Client: A leucine in a loop of the target lies against several side chains of my nanobody. The target is archaeal small ribosomal subunit protein eS24: MKSKIVDKNDNPLMKREEVRIEIEHFGEKTPDRKIILAESAKLLNKDEKLISVNKIRTFYGESKCMIRVHVYKNSKDLENNEPKYLIKRNTFEEKKEEAKPEEKKEEKQAAAKPEEVKSE

The starting nanobody, numbered sequentially rather than by an antibody scheme, is: QVQLVETGGGLVQAGGSLRLSCVASGGSYSLYAMGWFRQAPGKERDFVAGILLYYDEIYYQDSVKGRFTISRDNAKNTVYLQMNSLKPEDTAVYYCKAVLVDPGNYYDEDEVWGRGTLVTVSS

Predicted structure:
């Protein structure tokens, strides 16, 4: 699997960088979101926690896909500004969600929400 | 589908004030964020001020803090930029930008720019 950066654009309004990545995946189906996230992090030399996979586009008849990712400076900005977390925040504001039960050590806040249902 | 129209630009003397408006119309998308950018002659388009509409989170480029105020009118889908204590270096075409999300699929983002409004600050 080979990847390259197609372009990068700064988005100061959303406090993120937007990157388009082309991935070549000869002989197989489109990689899933986990594989795409890992490849994007490797290509960009960034922690996966700072990257959100926004869009995946496939091209019939080619072993290529075009990926749009959003790169944040910190995970707080990612959680606040990525639209996929909006539903959860609105729900938390309307519900009186109470304190977390355990956090002995490192068990942080809810990790990535599994939402790659129907990408492309 | 969603269109942005900026108004309120013009010529003003240094130290003066202007109020820009950006009206969003059309479309079935939700407005997630709106903001102002500016482009001076021969320069790149720079961020000025923004608001995340779901949280009313407001932020400014450092050079305009204290002088410019962004605000919104929810009933009119309008964002304003109040520009006070204007300086010649504020001379630029000011562009409104909106970030849209599909209410049924928050992965489906889009963005749209207005056509811009010219602000000229004479010394």
């Amino acid at each position: 699997m080979k990847s390259k950066i197609v372009d990068k654009n700064d988005n100061p309004l959303m406090k993120r960088e937007e990157v388009r990545i082309e991935i070549e995946h000869f002989g197989e189906k489109t990689p899933d979101r986990k594989i795409i996230l890992a490849e994007s992090a490797k290509l960009l030399n960034k922690d996966e926690k700072l990257i959100s996979v926004n869009k995946i586009r496939t091209f019939y008849g080619e072993s290529k896909c075009m990926i749009r990712v959003h790169v944040y400076k910190n995970s707080k900005d990612l959680e606040n500004n990525e639209p996929k977390y909006l539903i959860k925040r609105n729900t938390f504001e309307e519900k009186k969600e109470e304190a977390k039960p355990e956090e002995k050590k490192e068990e942080k806040q809810a990790a990535a929400k599994p939402e790659e249902v129907k990408s492309e | 589908q969603v269109q942005l129209v900026e108004t309120g630009g013009g010529l003003v003397q240094a130290g003066g004030s202007l109020r820009l408006s950006c009206v969003a119309s059309g479309g079935s998308y939700s407005l997630y964020a709106m903001g102002w950018f500016r482009q001076a002659p021969g320069k790149e388009r720079d961020f000025v001020a923004g608001i995340l509409l779901y949280y009313d989170e407001i932020y400014y480029q450092d050079s305009v803090k204290g002088r410019f105020t962004i605000s919104r009118d929810n009933a009119k889908n309008t964002v304003y930029l109040q520009m006070n204590s204007l300086k010649p270096e504020d001379t630029a075409v000011y562009y409104c930008k909106a970030v849209l999300v599909d209410p049924g699929n928050y992965y489906d983002e889009d963005e749209v720019w207005g056509r811009g409004t010219l602000v000229t600050v004479s010394s």

Consultant: That leucine is target L13. Every structure and effect here is a prediction, with no binding measurements behind it. Each variant is compared with the parent, the best design so far, and swaps are always in the binder.

Client: Take A33V with Y59E. In CDR1, A33 rests on target L13; in CDR2, Y59 lies against target L13 and K15 and hydrogen-bonds to the L13 backbone.

Consultant: Predicted binding is much weaker, with no reliable pose. Valine may crowd the leucine, or glutamate may fail to replace the ring's packing.

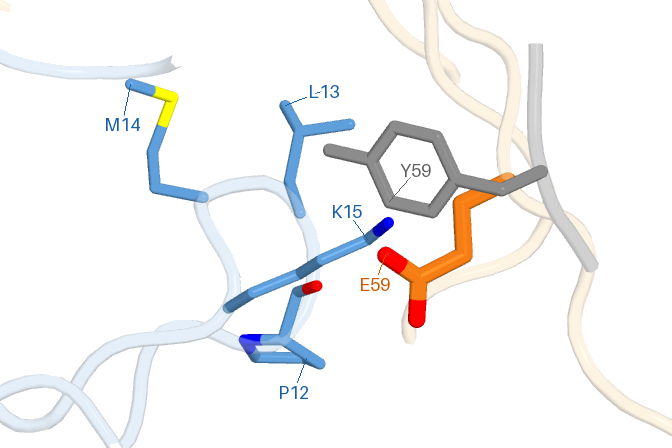
Y59E near target P12, L13, M14 and K15, with the old side chain gray, the new orange and the target blue. Dashes in these pictures mark polar contacts in a single prediction; the description keeps to bonds found in a majority of the models.

Client: What about Y54I and E111S? Y54 in CDR2 contacts target L86, and E111 in CDR3 sits near the like-charged target E18.

Consultant: This variant scores far below the parent and has no dependable pose. Any relief of repulsion apparently cannot offset what is lost.

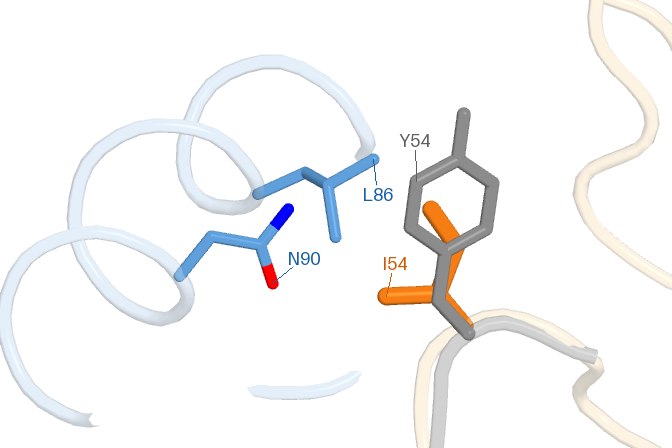
Y54I beside target L86 and N90.

Client: And G26N with G50R? G26 in CDR1 has no steady contact, while G50 in CDR2 grazes target L13.

Consultant: The modelled interaction gets stronger, and this becomes the parent. R50 packs against target L13 and hydrogen-bonds to its backbone and to target N81, despite the positive K15 nearby. The pose shifts: binder D102 reaches target Y85 and binder D110 pairs with target R68, while contacts with target L86 disappear. N26 still has no steady partner, so arginine filling an empty space is the likelier cause.

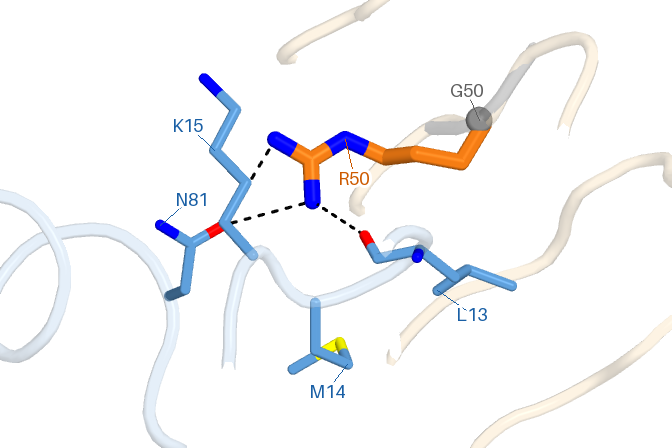
G50R among target L13, M14, K15 and N81.

Client: How do K97R and G104Q fare in CDR3? K97 leans on target L13, and G104 brushes target K55.

Consultant: Predicted binding is weaker. R97 keeps the leucine contact and Q104 finds no steady partner. The binder shifts and its D102 leaves target Y85, which may explain the cost.

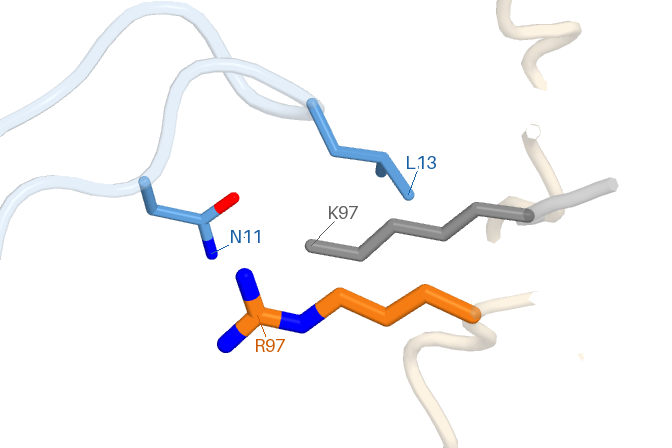
K97R next to target N11 and L13.

Client: Consider Y32S with Y106R. Y32 in CDR1 covers target M14, N81 and P83 and hydrogen-bonds to the N81 backbone; Y106 in CDR3 has no lasting contact.

Consultant: The pair is predicted to be very harmful, leaving no credible pose. Serine is probably too small to cover that patch, though the added charge could also matter.

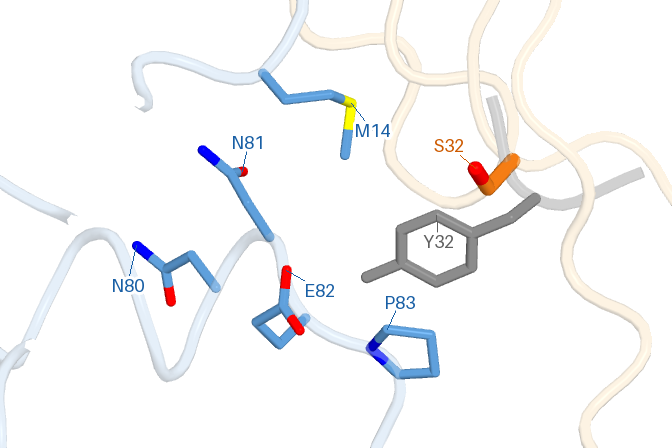
Y32S facing target M14, N81 and P83.

Client: Suppose R50G removes the arginine's contacts with target L13 and N81, and P103Y replaces a CDR3 proline skimming target K55 and Y85.

Consultant: That scores below the parent. G50 only grazes the leucine, Y103 lands on target V117, and the shifted binder loses its D102 and D110 contacts with target Y85 and R68. This fits a useful role for R50, without isolating it.

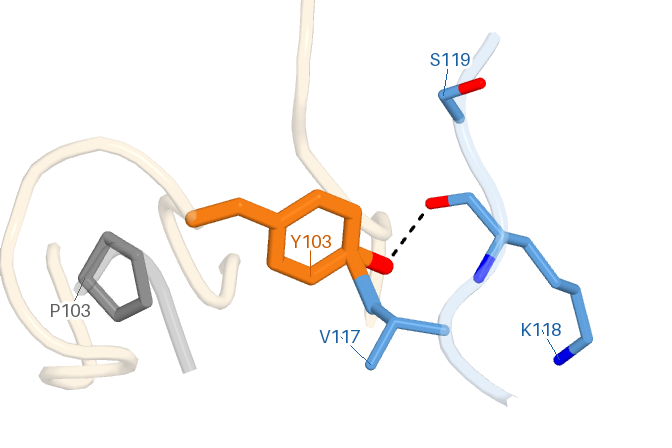
P103Y beside target V117, K118 and S119.

Client: What if R50G accompanies E111S? In this parent, E111 hydrogen-bonds to target N11 and forms a salt bridge with target R16.

Consultant: Predicted binding is far weaker, and no convincing pose emerges. The previous R50G variant kept a pose, so losing the glutamate's polar contacts plausibly adds damage.

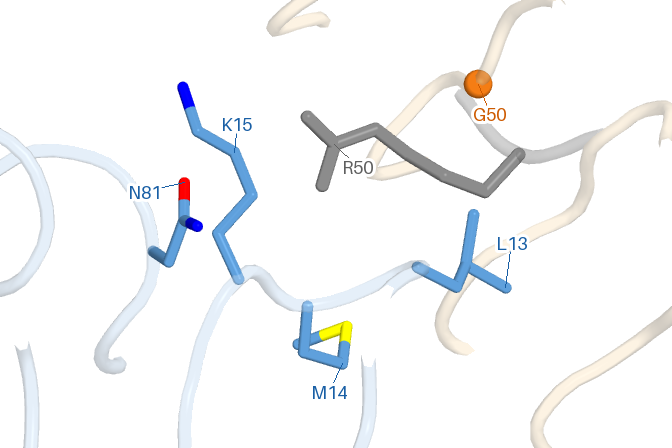
R50G near target L13, M14, K15 and N81.

Client: And Y32S with G104A, changing the ring over target M14 and P83 and the glycine near target K55?

Consultant: The modelled interaction gets much weaker, without a reliable pose. Both Y32S variants behave alike, pointing toward the missing tyrosine.

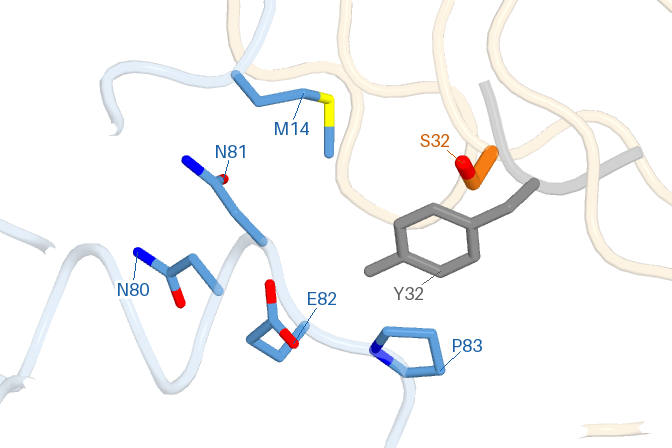
Y32S opposite target M14, N81 and P83.

Client: What of V101A and E109D in CDR3? V101 rests against target Y85, and E109 just reaches target R68.

Consultant: They are predicted to be harmless, though no improvement, so the parent stays. A101 makes a backbone hydrogen bond to Y85 while binder D102 loses one, perhaps an even trade. D109 still grazes R68.

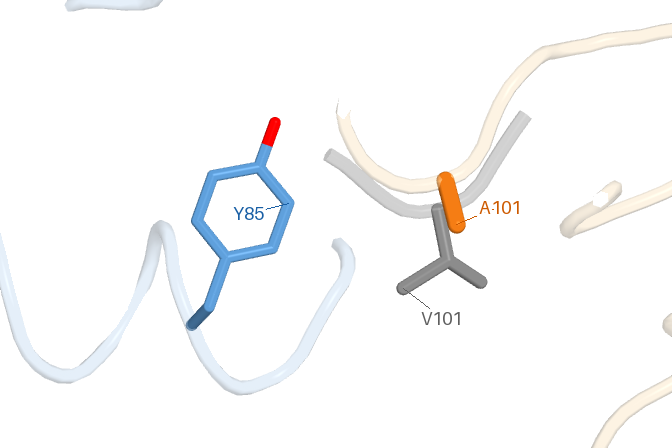
V101A beside target Y85.

Client: Take Y29I with Y107F. Y29 in CDR1 has no steady contact; Y107 in CDR3 bonds through its backbone to target K55.

Consultant: This scores far below the parent, with no trustworthy pose. The contacts don't explain it, since phenylalanine can make the same backbone bond.

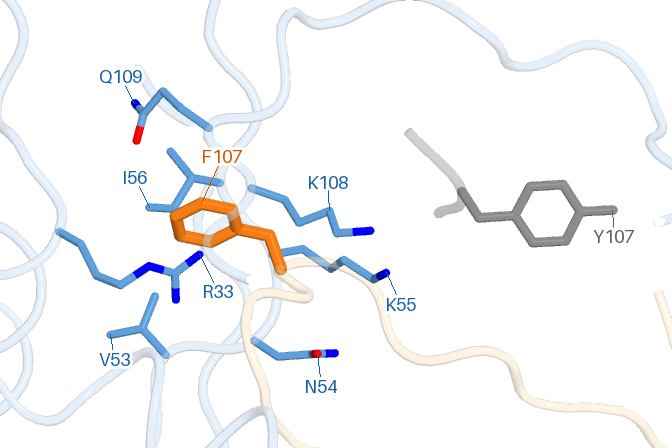
Y107F near target N54, K55 and I56.

Client: What happens when Y107F is paired with G104L, both at positions touching target K55?

Consultant: Predicted binding is much stronger, making this the parent. F107 keeps the backbone bond, and L104 has no steady contact. In the shifted pose, binder D102 forms a salt bridge with target K55, while binder V101 and P103 pack against target P83 and Y85, respectively. Replacing flexible glycine may favor a better loop shape, though neither swap is tested alone. The result also casts suspicion on Y29I in the previous variant.

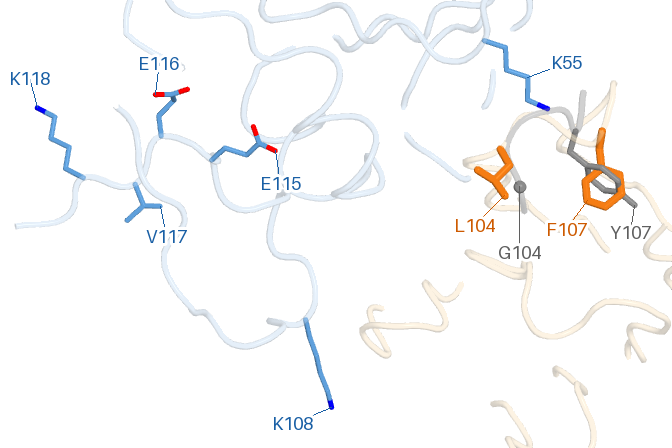
Y107F and G104L with target K55, K108 and V117.

Client: How about Y32V and E111T? Y32 still covers target M14 and P83, and E111 engages target N11 and R16.

Consultant: Together they are predicted to be very harmful, and no reliable pose remains. These short, branched side chains probably replace neither the ring's breadth nor the glutamate's reach and charge.

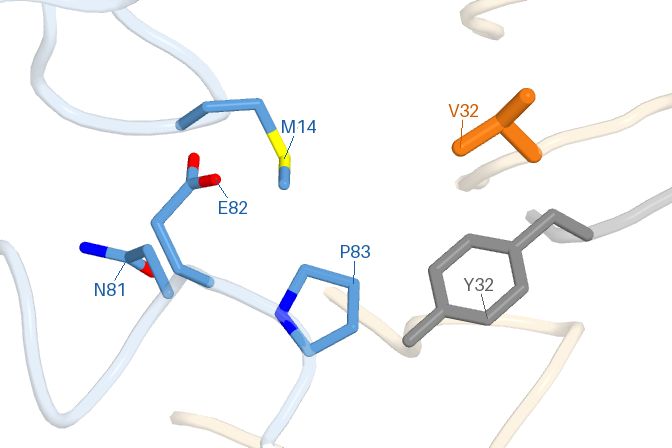
Y32V near target M14, N81 and P83.

Client: Consider D102W with D108Y in CDR3. These aspartates pair with target K55 and R57, respectively, and make backbone bonds to target Y85 and R68.

Consultant: The modelled interaction gets far weaker. W102 has no steady contact, and Y108 lies against K55 in a shifted pose. Aromatic bulk seems a poor substitute for salt bridges on this basic surface.

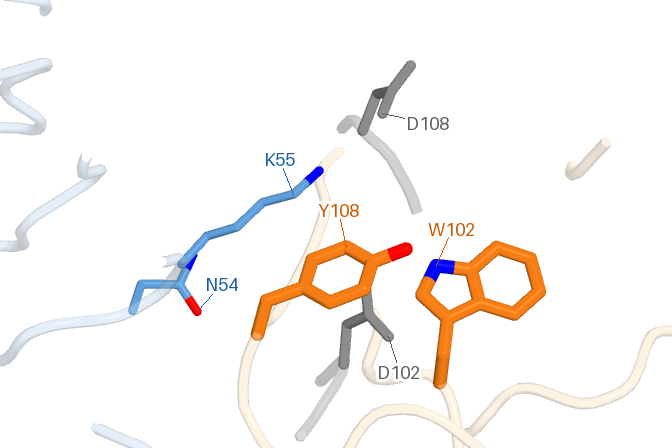
D108Y and D102W near target N54 and K55.

Client: And A33T with L52F? A33 lightly touches target L13 and M14; L52 in CDR2 skims target M14, N80 and N81.

Consultant: Predicted binding is much weaker, with no settled pose. Both swaps add bulk, so these light contacts may leave little spare room.

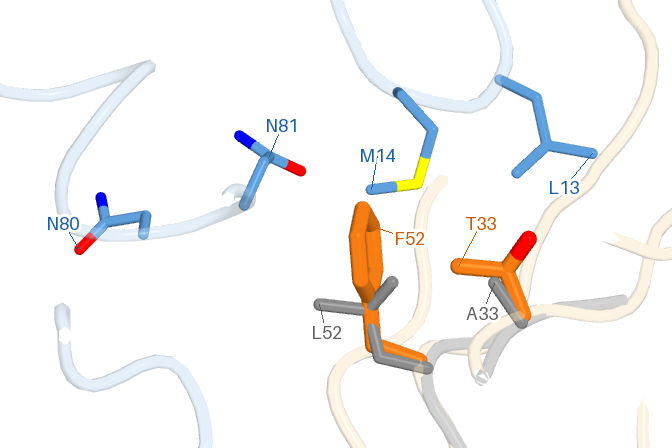
L52F and A33T around target L13, M14, N80 and N81.

Client: What about Y55G and D108H? Y55 in CDR2 brushes target K84, E107 and Q109, while D108 pairs with target R57.

Consultant: The variant scores far below the parent. G55 has no steady contact, H108 merely grazes target K55, and the binder shifts, breaking its D102 salt bridge too. Losing the negative charge at 108 is again a plausible cause.

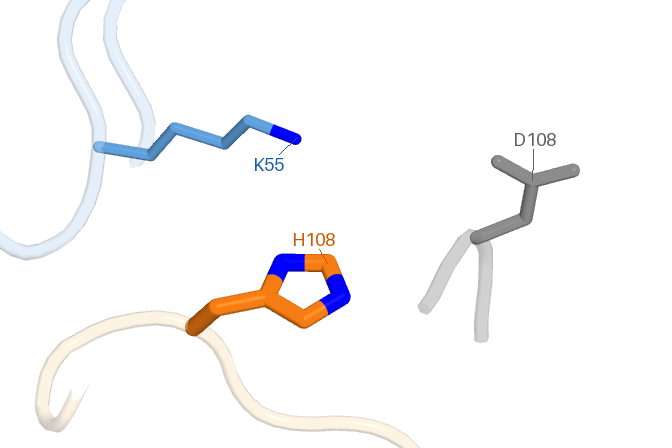
D108H beside target K55.

Client: Take G35P with K97I. G35 in CDR1 just meets target L13; K97 packs against that leucine and hydrogen-bonds to target N11.

Consultant: The modelled interaction gets much weaker, and no pose is dependable. Isoleucine cannot make lysine's side-chain hydrogen bond, and proline may distort the binder's strand.

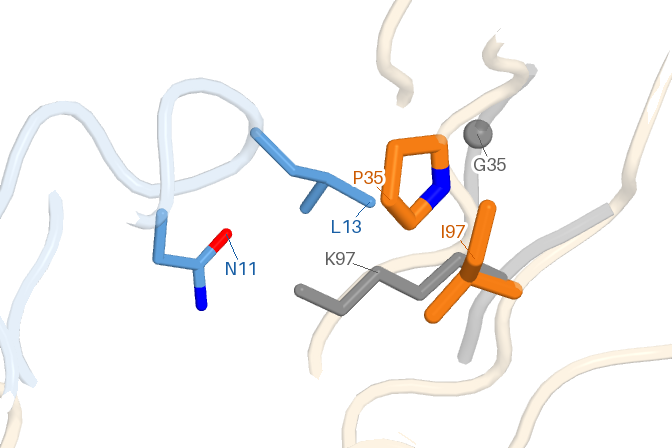
K97I and G35P near target N11 and L13.

Client: How do G35Y and D102Y fare, replacing the glycine beside target L13 and the aspartate paired with target K55?

Consultant: They are predicted to be very harmful, with no credible pose. One ring may crowd the leucine, while the other removes a salt bridge.

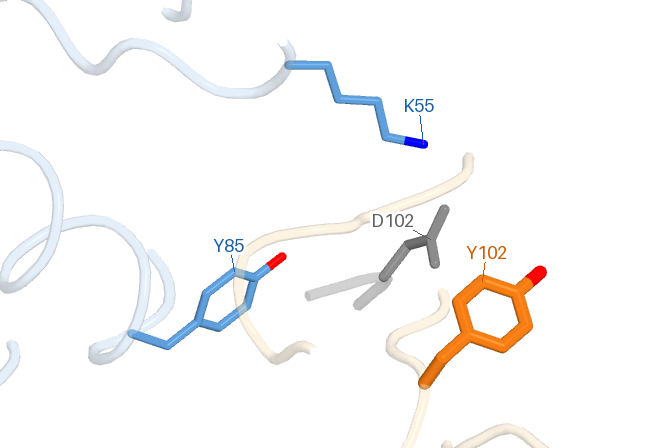
D102Y near target K55 and Y85.

Client: And P103Y with F107Y? P103 rests on target Y85 and bonds through its backbone to target R89; F107 holds the backbone bond to target K55.

Consultant: Predicted binding is far weaker. Both tyrosines lie against Y85, but the pose shifts and binder D102 loses its salt bridge. Proline may help shape the loop, since both P103Y variants score below their parents.

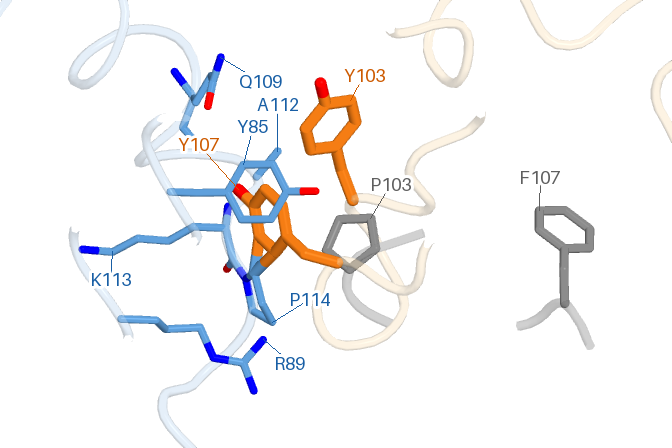
F107Y and P103Y near target Y85 and R89.

Client: Which design comes out best?

Consultant: The one carrying G26N, G50R, G104L and Y107F. It scores far above the start, with a moderately confident predicted interface: QVQLVETGGGLVQAGGSLRLSCVASNGSYSLYAMGWFRQAPGKERDFVARILLYYDEIYYQDSVKGRFTISRDNAKNTVYLQMNSLKPEDTAVYYCKAVLVDPLNYFDEDEVWGRGTLVTVSS

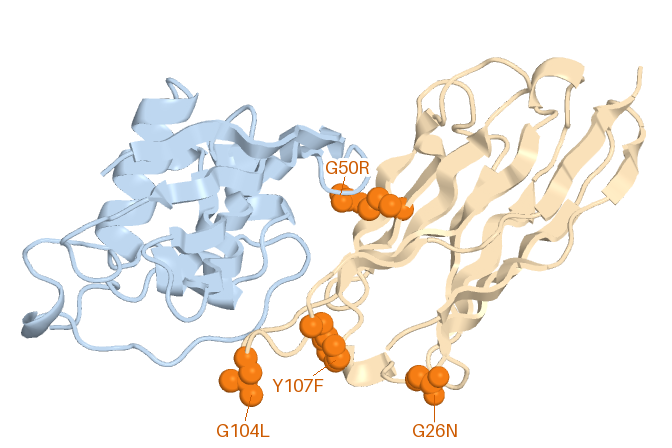
The final complex, with the target pale blue, the binder pale orange and changed side chains as orange spheres.

Client: So what does this target want from a binder?

Consultant: The predictions favor a snug surround for target P12 and L13: binder framework aromatics F37 and F47 against both, with long, hydrogen-bonding R50 and K97 along the leucine. Target M14 and P83 suit the broad ring of binder Y32, supported by V99 and V101. Acidic binder residues D102, D108, E109 and E111 match target K55, R57, R68 and R16, respectively. In CDR3, the predictions also favor P103 against target Y85, and L104 together with F107.

They disfavor shrinking binder Y32, neutralizing D102, D108 or E111, and enlarging A33 or G35. Since every variant combines two swaps, these preferences for individual positions remain inferences.